# Interface changes in an antibody Fv designed against a Thermoplasmatales protein

The target was a 3-hydroxyisobutyrate dehydrogenase-like NAD-binding domain-containing protein from Thermoplasmatales, or possibly one domain of it. The binding site spanned helices and adjoining loops toward the C-terminus.

Target sequence: MSCKLERGPQEANEGKLALFLGGDEQLYIKSLKILHILGSPMYIGTHYQATMMKLISNMIGTAVVDIFGEMSVLIRKLGIDPKIAIEALSMGGANSITQMFRLEWQSKDEFGEAFSMELAQHVIEMALESARDLGVSSLHLIEQNNLMMKLAKNMEFGSKDVGEISKLYWNLNDSDNHLK

Starting Fv: VH: QVQLQQSDAELVKPGASVKISCKASGYNFTDSEMHWAKQKPEQGLEWIGYIFAKLDLIKYNEKFKGKATLTADKSSSTAYMQLNSLTSEDSAVYFCKRTDQRHWGQGTTLTVSS VL: DIQMTQSPASLSVSVGETVTITCRASENVDYALAWYQQKQGKSPQLLVYASKLLADGVPSRFSGSGSGTQYSLKINSLQSEDFGSYYCQHIGSPPTTFGGGTRLEIK

Backbone model:
């Protein structure tokens, strides 16, 4: 039985980790009491299916952080209070329960560290390779996100949280041509 | 301050192997890819591949598969490139470079002569 | 594989002139392009990343531009220390290939 952890360090501290389980379903069922102590378990299927579900979650999550980073340039240039921006976007279809904290970080330009750019980019690259092995080779939004993370790594943001991709977008839209 | 210090120039015979090192300092070695490139005299640069030590992930340019082997020693923050079955075509300067395009090693000159 | 076609291969110009070097990618690289300067016997030095962002310490007479498949490096008011070789590189899908280089010689 394999367990893939979902969400980040803050959720771990609060006992809110999502647990994606793959392998022997009967062992999963026997382990439910322990798994519920560790977090919120969900049986996905085979080991491979649980792994792929984690990769799909990462692909969606980093793409959301990427588009939030791009939009944070507009939010900051408009002078919208970050708290107001987060509240407004949380009311509708733009809400991402697990990623909205990164939009707040990006809007304030003040960052914690939960998932590095370097690691996220490699996870997305592995996910794209796995998709191609299944014959799914046209994931254009994810391919673009992967490229933008590569650009951010080359601006020395590789060790920073994936949310700091907003600094790439700020620099690309600013008249100052030097890296900040 | 980030520094990439490469091993000294090598003079070797055809058919031998050589192992070039790149010692990193001034950052967390496992948090960045280490890339390698080849430059023949008065010719362009060719990308060989990278290693990302945190995940033990290695990518090669297909042209260099079987010729080059990339490894890393996390405890010494050192990346290695081994070149096998050397010929005169392998005579070149070899660079290591961090993920960002800013930090390059000083280069290691390899001369393969009979 | 994405191929980078760099032109011209060499260029002889006088101090004070303006120089443009171009790089064409065989596929869209969407800003994922760097420019390097290399002096004889030295490692490449980054000039431009993300097609248009100057590396720290690079003089403002250097500028990068372009999008899609076509990119340029421009040097305004060429100085004697700008002599050397120039390379582009895409940083998209591996292999991350280099252009063939431009040797800039001062007349």
């Amino acid at each position: 039985m394999s367990c893939k952890l979902e969400r980040g360090p803050q959720e771990a501290n609060e006992g809110k980790l999502a647990l994606f389980l793959g392998g022997d379903e009967q062992l999963y069922i026997k382990s439910l009491k322990i798994l519920h102590i560790l977090g919120s378990p969900m049986y996905i299927g085979t080991h491979y299916q649980a792994t792929m579900m984690k990769l799909i979650s990462n692909m969606i999550g980093t793409a959301v952080v990427d588009i939030f980073g791009e939009m944070s340039v507009l939010i900051r240039k408009l002078g919208i209070d970050p708290k107001i921006a987060i509240e407004a976007l949380s009311m509708g279809g733009a809400n991402s329960i697990t990623q909205m904290f990164r939009l707040e970080w990006q809007s304030k330009d003040e960052f914690g560290e939960a998932f590095s750019m370097e690691l996220a980019q490699h996870v997305i690259e592995m996910a794209l390779e796995s998709a191609r092995d299944l014959g799914v080779s046209s994931l254009h939004l994810i391919e673009q996100n992967n490229l933008m993370m590569k650009l951010a790594k080359n601006m020395e943001f590789g060790s920073k949280d994936v949310g700091e991709i907003s600094k790439l977008y700020w620099n690309l839209n600013d008249s100052d041509n030097h890296l900040k | 301050q980030v520094q990439l210090q490469q091993s000294d120039a090598e003079l070797v015979k055809p058919g031998a192997s050589v192992k070039i090192s790149c010692k990193a300092s001034g950052y967390n070695f496992t948090d960045s890819e280490m890339h390698w490139a080849k430059q023949k005299p008065e010719q362009g640069l060719e990308w060989i591949g990278y290693i990302f030590a945190k995940l033990d992930l290695i990518k090669y340019n297909e042209k260099f598969k079987g010729k080059a082997t990339l490894t890393a020693d996390k405890s010494s923050s050192t990346a290695y490139m081994q070149l096998n079955s050397l010929t005169s075509e392998d005579s070149a300067v070899y660079f290591c470079k961090r993920t960002d395009q800013r930090h390059w090693g000083q280069g290691t000159t390899l001369t393969v002569s009979s | 594989d994405i191929q980078m076609t760099q032109s011209p291969a060499s260029l002889s110009v006088s101090v004070g002139e303006t120089v443009t070097i171009t790089c064409r990618a065989s596929e869209n690289v969407d800003y994922a392009l760097a420019w390097y300067q290399q002096k004889q016997g030295k490692s490449p030095q980054l000039l431009v990343y993300a097609s248009k962002l100057l590396a720290d310490g690079v003089p403002s007479r250097f500028s990068g531009s372009g999008s899609g498949t076509q990119y340029s490096l421009k040097i305004n008011s060429l100085q004697s220390e700008d002599f050397g070789s120039y390379y582009c590189q895409h940083i998209g899908s591996p292999p991350t290939t280099f252009g063939g280089g431009t040797r800039l010689e001062i007349k």

All structures and binding changes described here were predicted by a computational model, and none was observed experimentally. Numbering runs sequentially along each chain rather than by an antibody scheme. Binder residues are marked heavy or light, and all others belong to the target.

Initially, the heavy chain surrounded E118, L119 and H122 and formed salt bridges with E129, K153 and E156. The light chain covered a more hydrophobic surface that included L147, L151, M155 and L172. Each trial modified the best design so far, called the template.

## Trial 1: light A50I + L53F

When light A50I + L53F was introduced, the prediction was improved binding. In CDR-L2, the alanine had only grazed L151 and L172, whereas isoleucine packed against L151 and M155. The phenylalanine kept the leucine's contact with N171 and exchanged M155 and N177 for L172. The heavy chain also gained hydrogen bonds to E118. Fuller coverage of the hydrophobic surface may explain the gain, although neither change was tested alone. This design became the template.

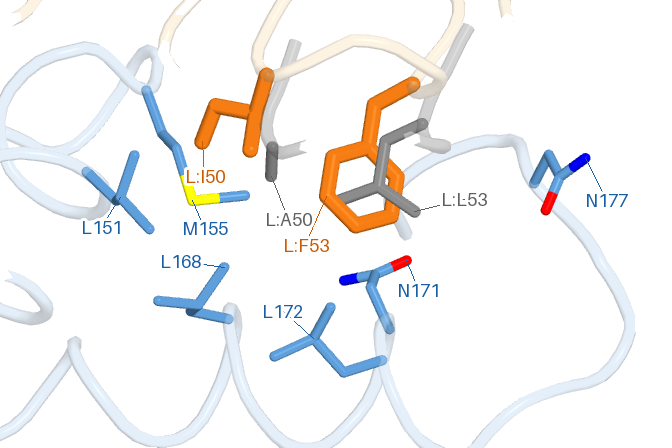
Light A50I + L53F near L151, M155, N171 and L172, with old side chains gray, new ones orange and target residues blue. These views use one predicted model apiece and draw its polar contacts as dashes; some don't hold up in repeat predictions, and the text doesn't count them.

## Trial 2: light Y31G + K52R + L54Y

The binder bearing light Y31G + K52R + L54Y was predicted to engage the target about as tightly as the template. Glycine gave up a marginal contact with L151. At two previously little-used positions, arginine hydrogen-bonded to N177 and the L172 backbone, while tyrosine lay against N177 and H178 and formed a backbone hydrogen bond with N177. Contacts with this possibly flexible tail may be worth little. The template was retained.

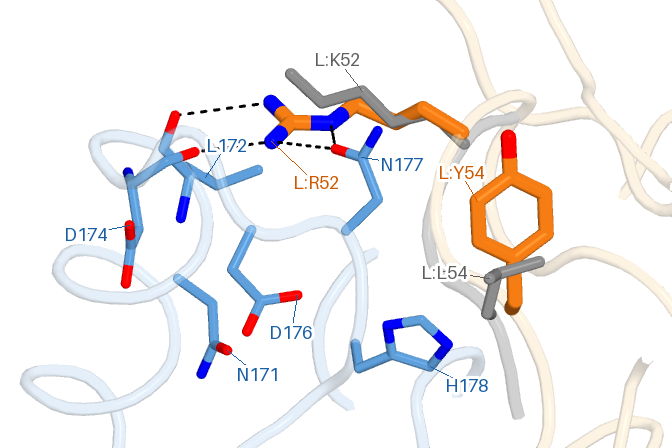
Light K52R + L54Y beside L172, N177 and H178.

## Trial 3: light D56N

For light D56N, the model expected binding to hold. The CDR-L2 aspartate had been close to the similarly charged E156, and the neutral asparagine made no lasting target contact. Any repulsion relieved was probably small, or was offset by light D30 losing contact with L147. The change was not kept.

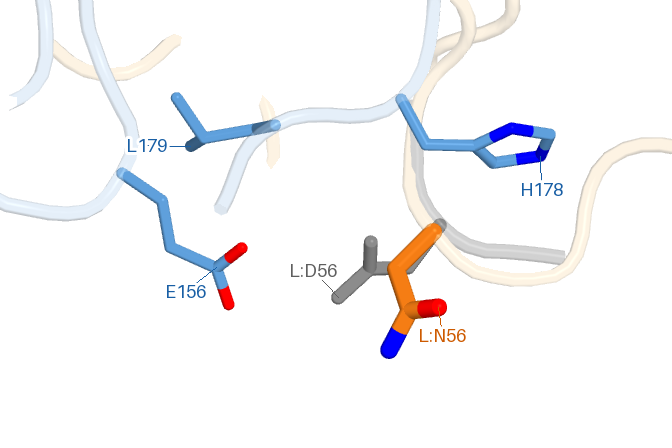
Light D56N with E156, H178 and L179.

## Trial 4: heavy L57K + light D30Q + light K52H

With heavy L57K + light D30Q + light K52H, predicted binding was on par with the template. The CDR-H2 lysine preserved the leucine's packing against H122, hydrogen-bonded to it and formed a salt bridge with E125. The glutamine stayed on L147 and added a hydrogen bond to Q144, while the histidine lost faint contacts with L172 and N177. Heavy-chain hydrogen bonds to E118 were also lost, perhaps cancelling the gains. The template stayed unchanged.

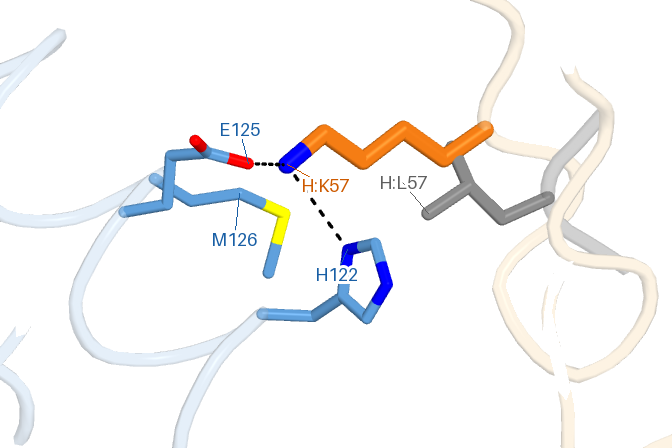
Heavy L57K beside H122, E125 and M126.

## Trial 5: heavy D31K

Here heavy D31K lowered predicted binding. The CDR-H1 aspartate had brushed S116, E118 and S159, and the lysine instead formed a salt bridge with E113. These contacts did not explain the decline, but an added charge pair was evidently no guarantee of improvement. The aspartate was retained.

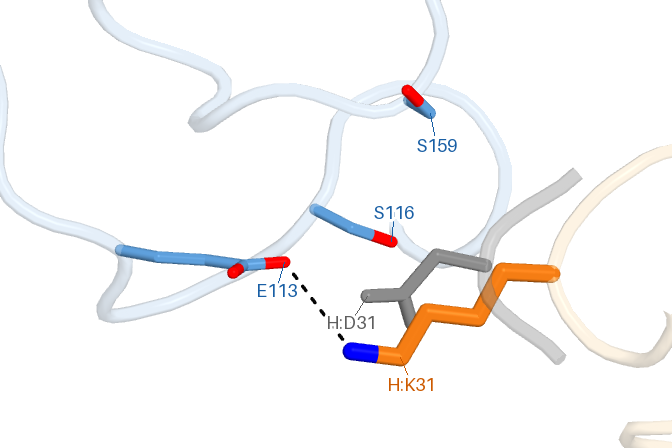
Heavy D31K with E113, S116 and S159.

## Trial 6: heavy Y50H

When heavy Y50H was introduced, the computed verdict was impaired binding. The CDR-H2 tyrosine had rested against H122, which the smaller, more polar histidine scarcely reached. The larger ring was probably needed to enclose that side of H122. The change was discarded.

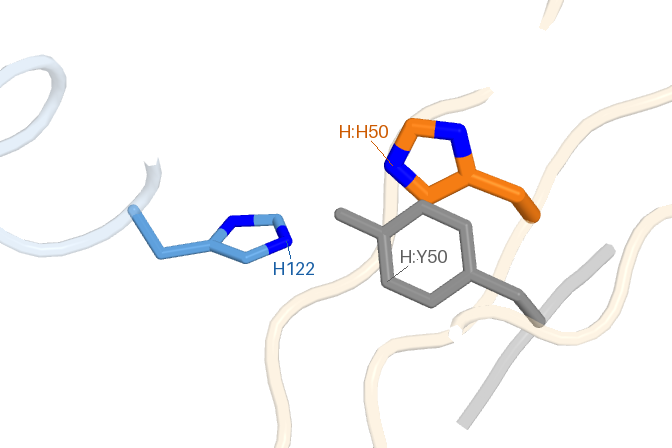
Heavy Y50H next to H122.

## Trial 7: heavy R102M + light D30T

The binder bearing heavy R102M + light D30T was modelled as binding about as tightly as the template. Methionine in CDR-H3 gave up the salt bridge with E156, and threonine in CDR-L1 replaced packing on L147 with glancing contacts around it. Some hydrogen bonds to E118 also disappeared. New bonds from light K52 to the backbone of L172 and D174 may have compensated. Neither change was adopted.

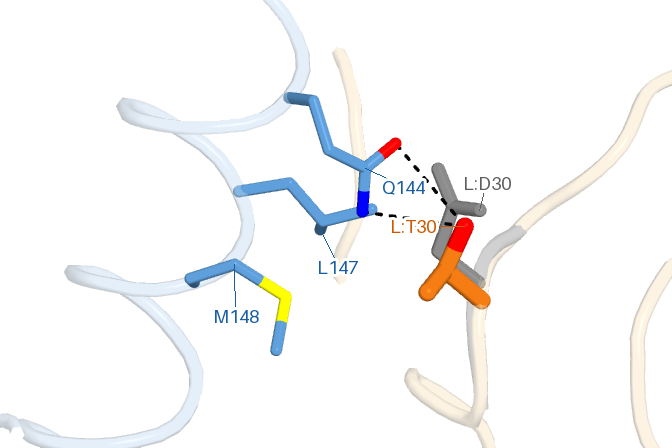
Light D30T near Q144, L147 and M148, with the old binder superimposed on the new pose.

## Trial 8: heavy L57R

For heavy L57R, the model expected binding to rise. Leucine had packed only against H122. Arginine kept that contact, added a hydrogen bond to H122, reached M126 and formed salt bridges with E125 and E129, although some hydrogen bonds to E118 were again lost.

The lysine in trial 4 had carried the same charge without engaging M126 or E129. Arginine's longer reach and broad guanidinium group therefore seemed better suited to this acidic helix face, though the other changes in that trial limited the comparison. This design became the template.

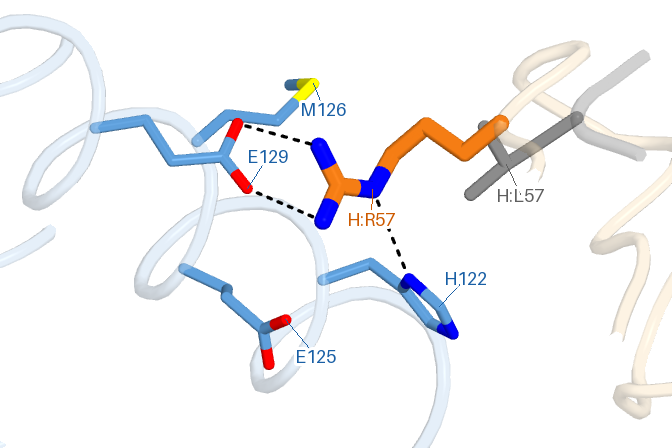
Heavy L57R with H122, E125, M126 and E129.

## Trial 9: light I50W

Light I50W gave what was likely a poorer binder than the template, according to the model. Tryptophan retained the isoleucine's contacts with L151 and M155 and added L172. Elsewhere, heavy R57 lost its bridge to E125 and light D30 left L147. The bulky indole may have shifted the binder on a surface that isoleucine already fitted. Isoleucine was kept.

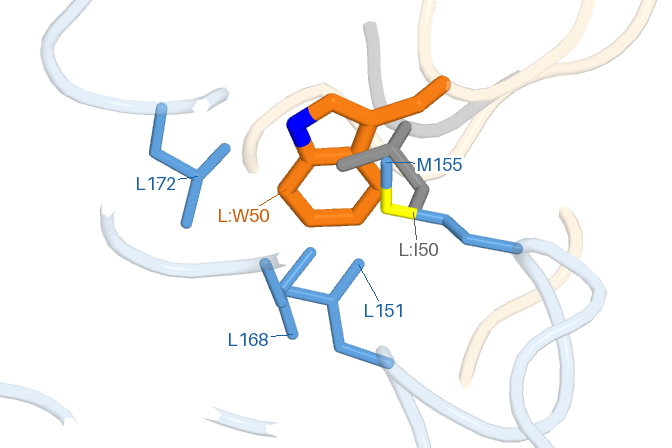
Light I50W among L151, M155, L168 and L172.

## Trial 10: light F53A

Here light F53A kept predicted binding steady. In this template the ring touched N171, L172, N177, H178 and L179, whereas alanine only skimmed N171. The ring thus appeared dispensable, although new packing of light Y31 on L172 may have compensated. This hinted, without proving, that light A50I had mattered more in trial 1. The template kept its phenylalanine.

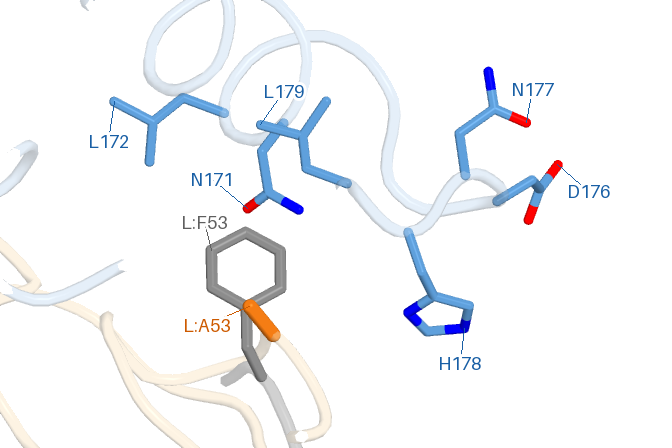
Light F53A beside N171, L172 and the D176–L179 segment.

## Trial 11: light I91Q

When light I91Q was introduced, predicted binding was essentially unchanged. The CDR-L3 isoleucine had packed against N154. Glutamine made only slight contact with K150 and N154, and light S93 lost its hydrogen bond to K150. Light Y49 came to rest on N154, possibly making up the difference. The change was not carried forward.

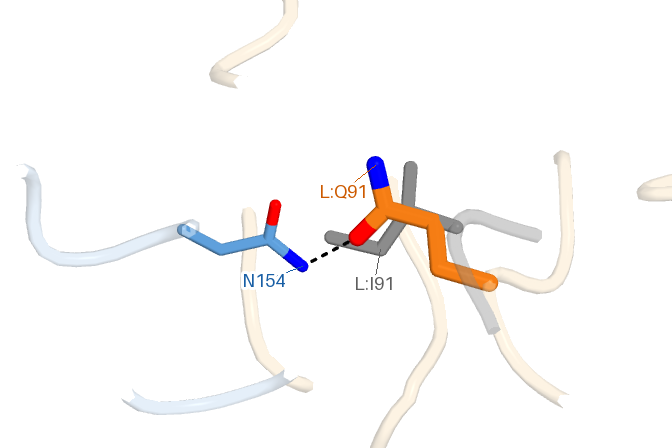
Light I91Q next to N154.

## Trial 12: heavy S32H + light Y31I + light I91V

The binder bearing heavy S32H + light Y31I + light I91V was predicted to engage the target more tightly than the template. In CDR-H1, serine had hardly reached E118, whereas histidine hydrogen-bonded to it and packed against E118, G158 and S159. In CDR-L1, isoleucine turned the tyrosine's marginal contact with L151 into steady nonpolar packing. In CDR-L3, valine stayed against N154 and added a hydrogen bond through its own backbone, perhaps because the smaller side chain allowed a closer approach.

The gain came despite the loss of the bridge between heavy R57 and E125, and it could not be assigned to any single change. All three entered the template.

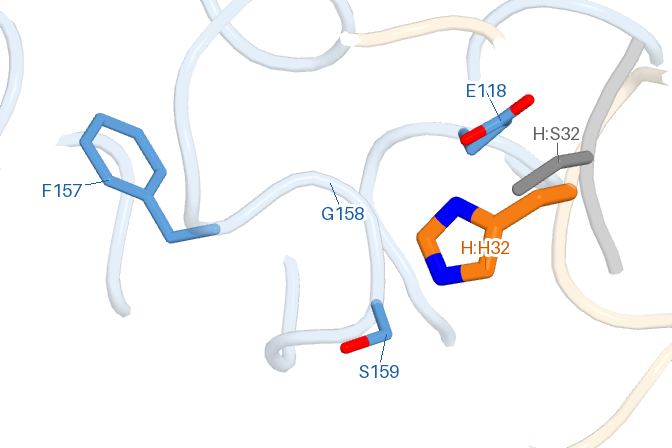
Heavy S32H with E118, F157, G158 and S159.

## Trial 13: heavy F52Y + light L54V

For heavy F52Y + light L54V, the model expected binding to hold. The CDR-H2 tyrosine preserved the phenylalanine's packing on L119 and H122, adding contact with E118 and a hydrogen bond to the L119 backbone. Valine kept the backbone bond to N177 but lost the leucine's contact with H178. The new hydrogen bond may only have repaid the cost of removing water from the hydroxyl. The template was retained.

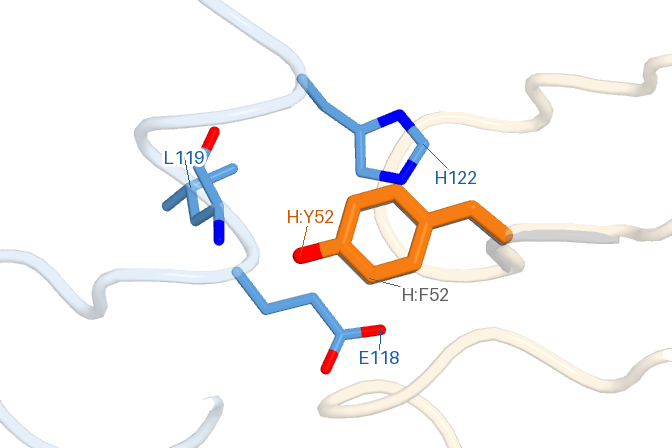
Heavy F52Y beside E118, L119 and H122.

## Trial 14: heavy H32Y + light L33V + light K52H

Heavy H32Y + light L33V + light K52H gave a poorer predicted binder than the template. Tyrosine still lay against G158 and S159, but hydrogen-bonded to S159 instead of E118. The backbone bonds from heavy E33 to E118 and from light V91 to N154 also disappeared. Both changed light-chain positions had little or no target contact before or after. Disengagement from E118 was a plausible cause, but indirect effects of the light-chain changes could not be excluded. None was kept.

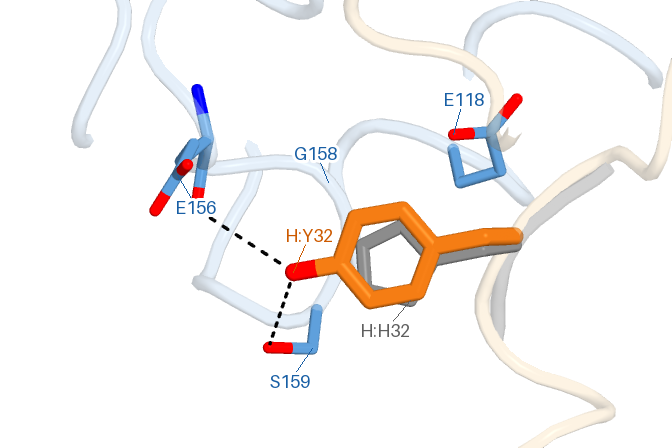
Heavy H32Y with E118, E156, G158 and S159.

## Final design and target preferences

The best design came from trial 12 and carried heavy S32H + L57R and light Y31I + A50I + L53F + I91V. It was predicted to bind far better than the starting Fv, and its interface was modelled with confidence.

Final Fv: VH: QVQLQQSDAELVKPGASVKISCKASGYNFTDHEMHWAKQKPEQGLEWIGYIFAKLDRIKYNEKFKGKATLTADKSSSTAYMQLNSLTSEDSAVYFCKRTDQRHWGQGTTLTVSS VL: DIQMTQSPASLSVSVGETVTITCRASENVDIALAWYQQKQGKSPQLLVYISKFLADGVPSRFSGSGSGTQYSLKINSLQSEDFGSYYCQHVGSPPTTFGGGTRLEIK

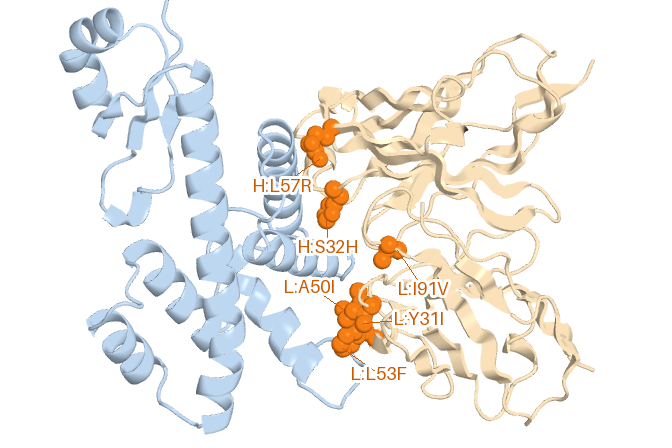
The final complex, with the target pale blue, the binder pale orange and side chains that differ from the start as orange spheres.

On the heavy chain, the predictions favored large aromatic rings around H122, with tyrosine at heavy 50 and phenylalanine or tyrosine at heavy 52. The clearest single gain came from arginine at heavy 57, which spanned H122, M126 and E129. Histidine at heavy 32, bonded to E118, was also favored, though tested only in combinations.

On the light chain, the predictions favored medium-sized aliphatic side chains, again largely from combined changes: isoleucine at light 31 and light 50 over the L151/M155 patch, and valine at light 91 against N154. Adding or removing contacts with the C-terminal tail made little difference. The predictions argued against tryptophan at light 50, histidine at heavy 50, lysine at heavy 31 and, less certainly, tyrosine at heavy 32.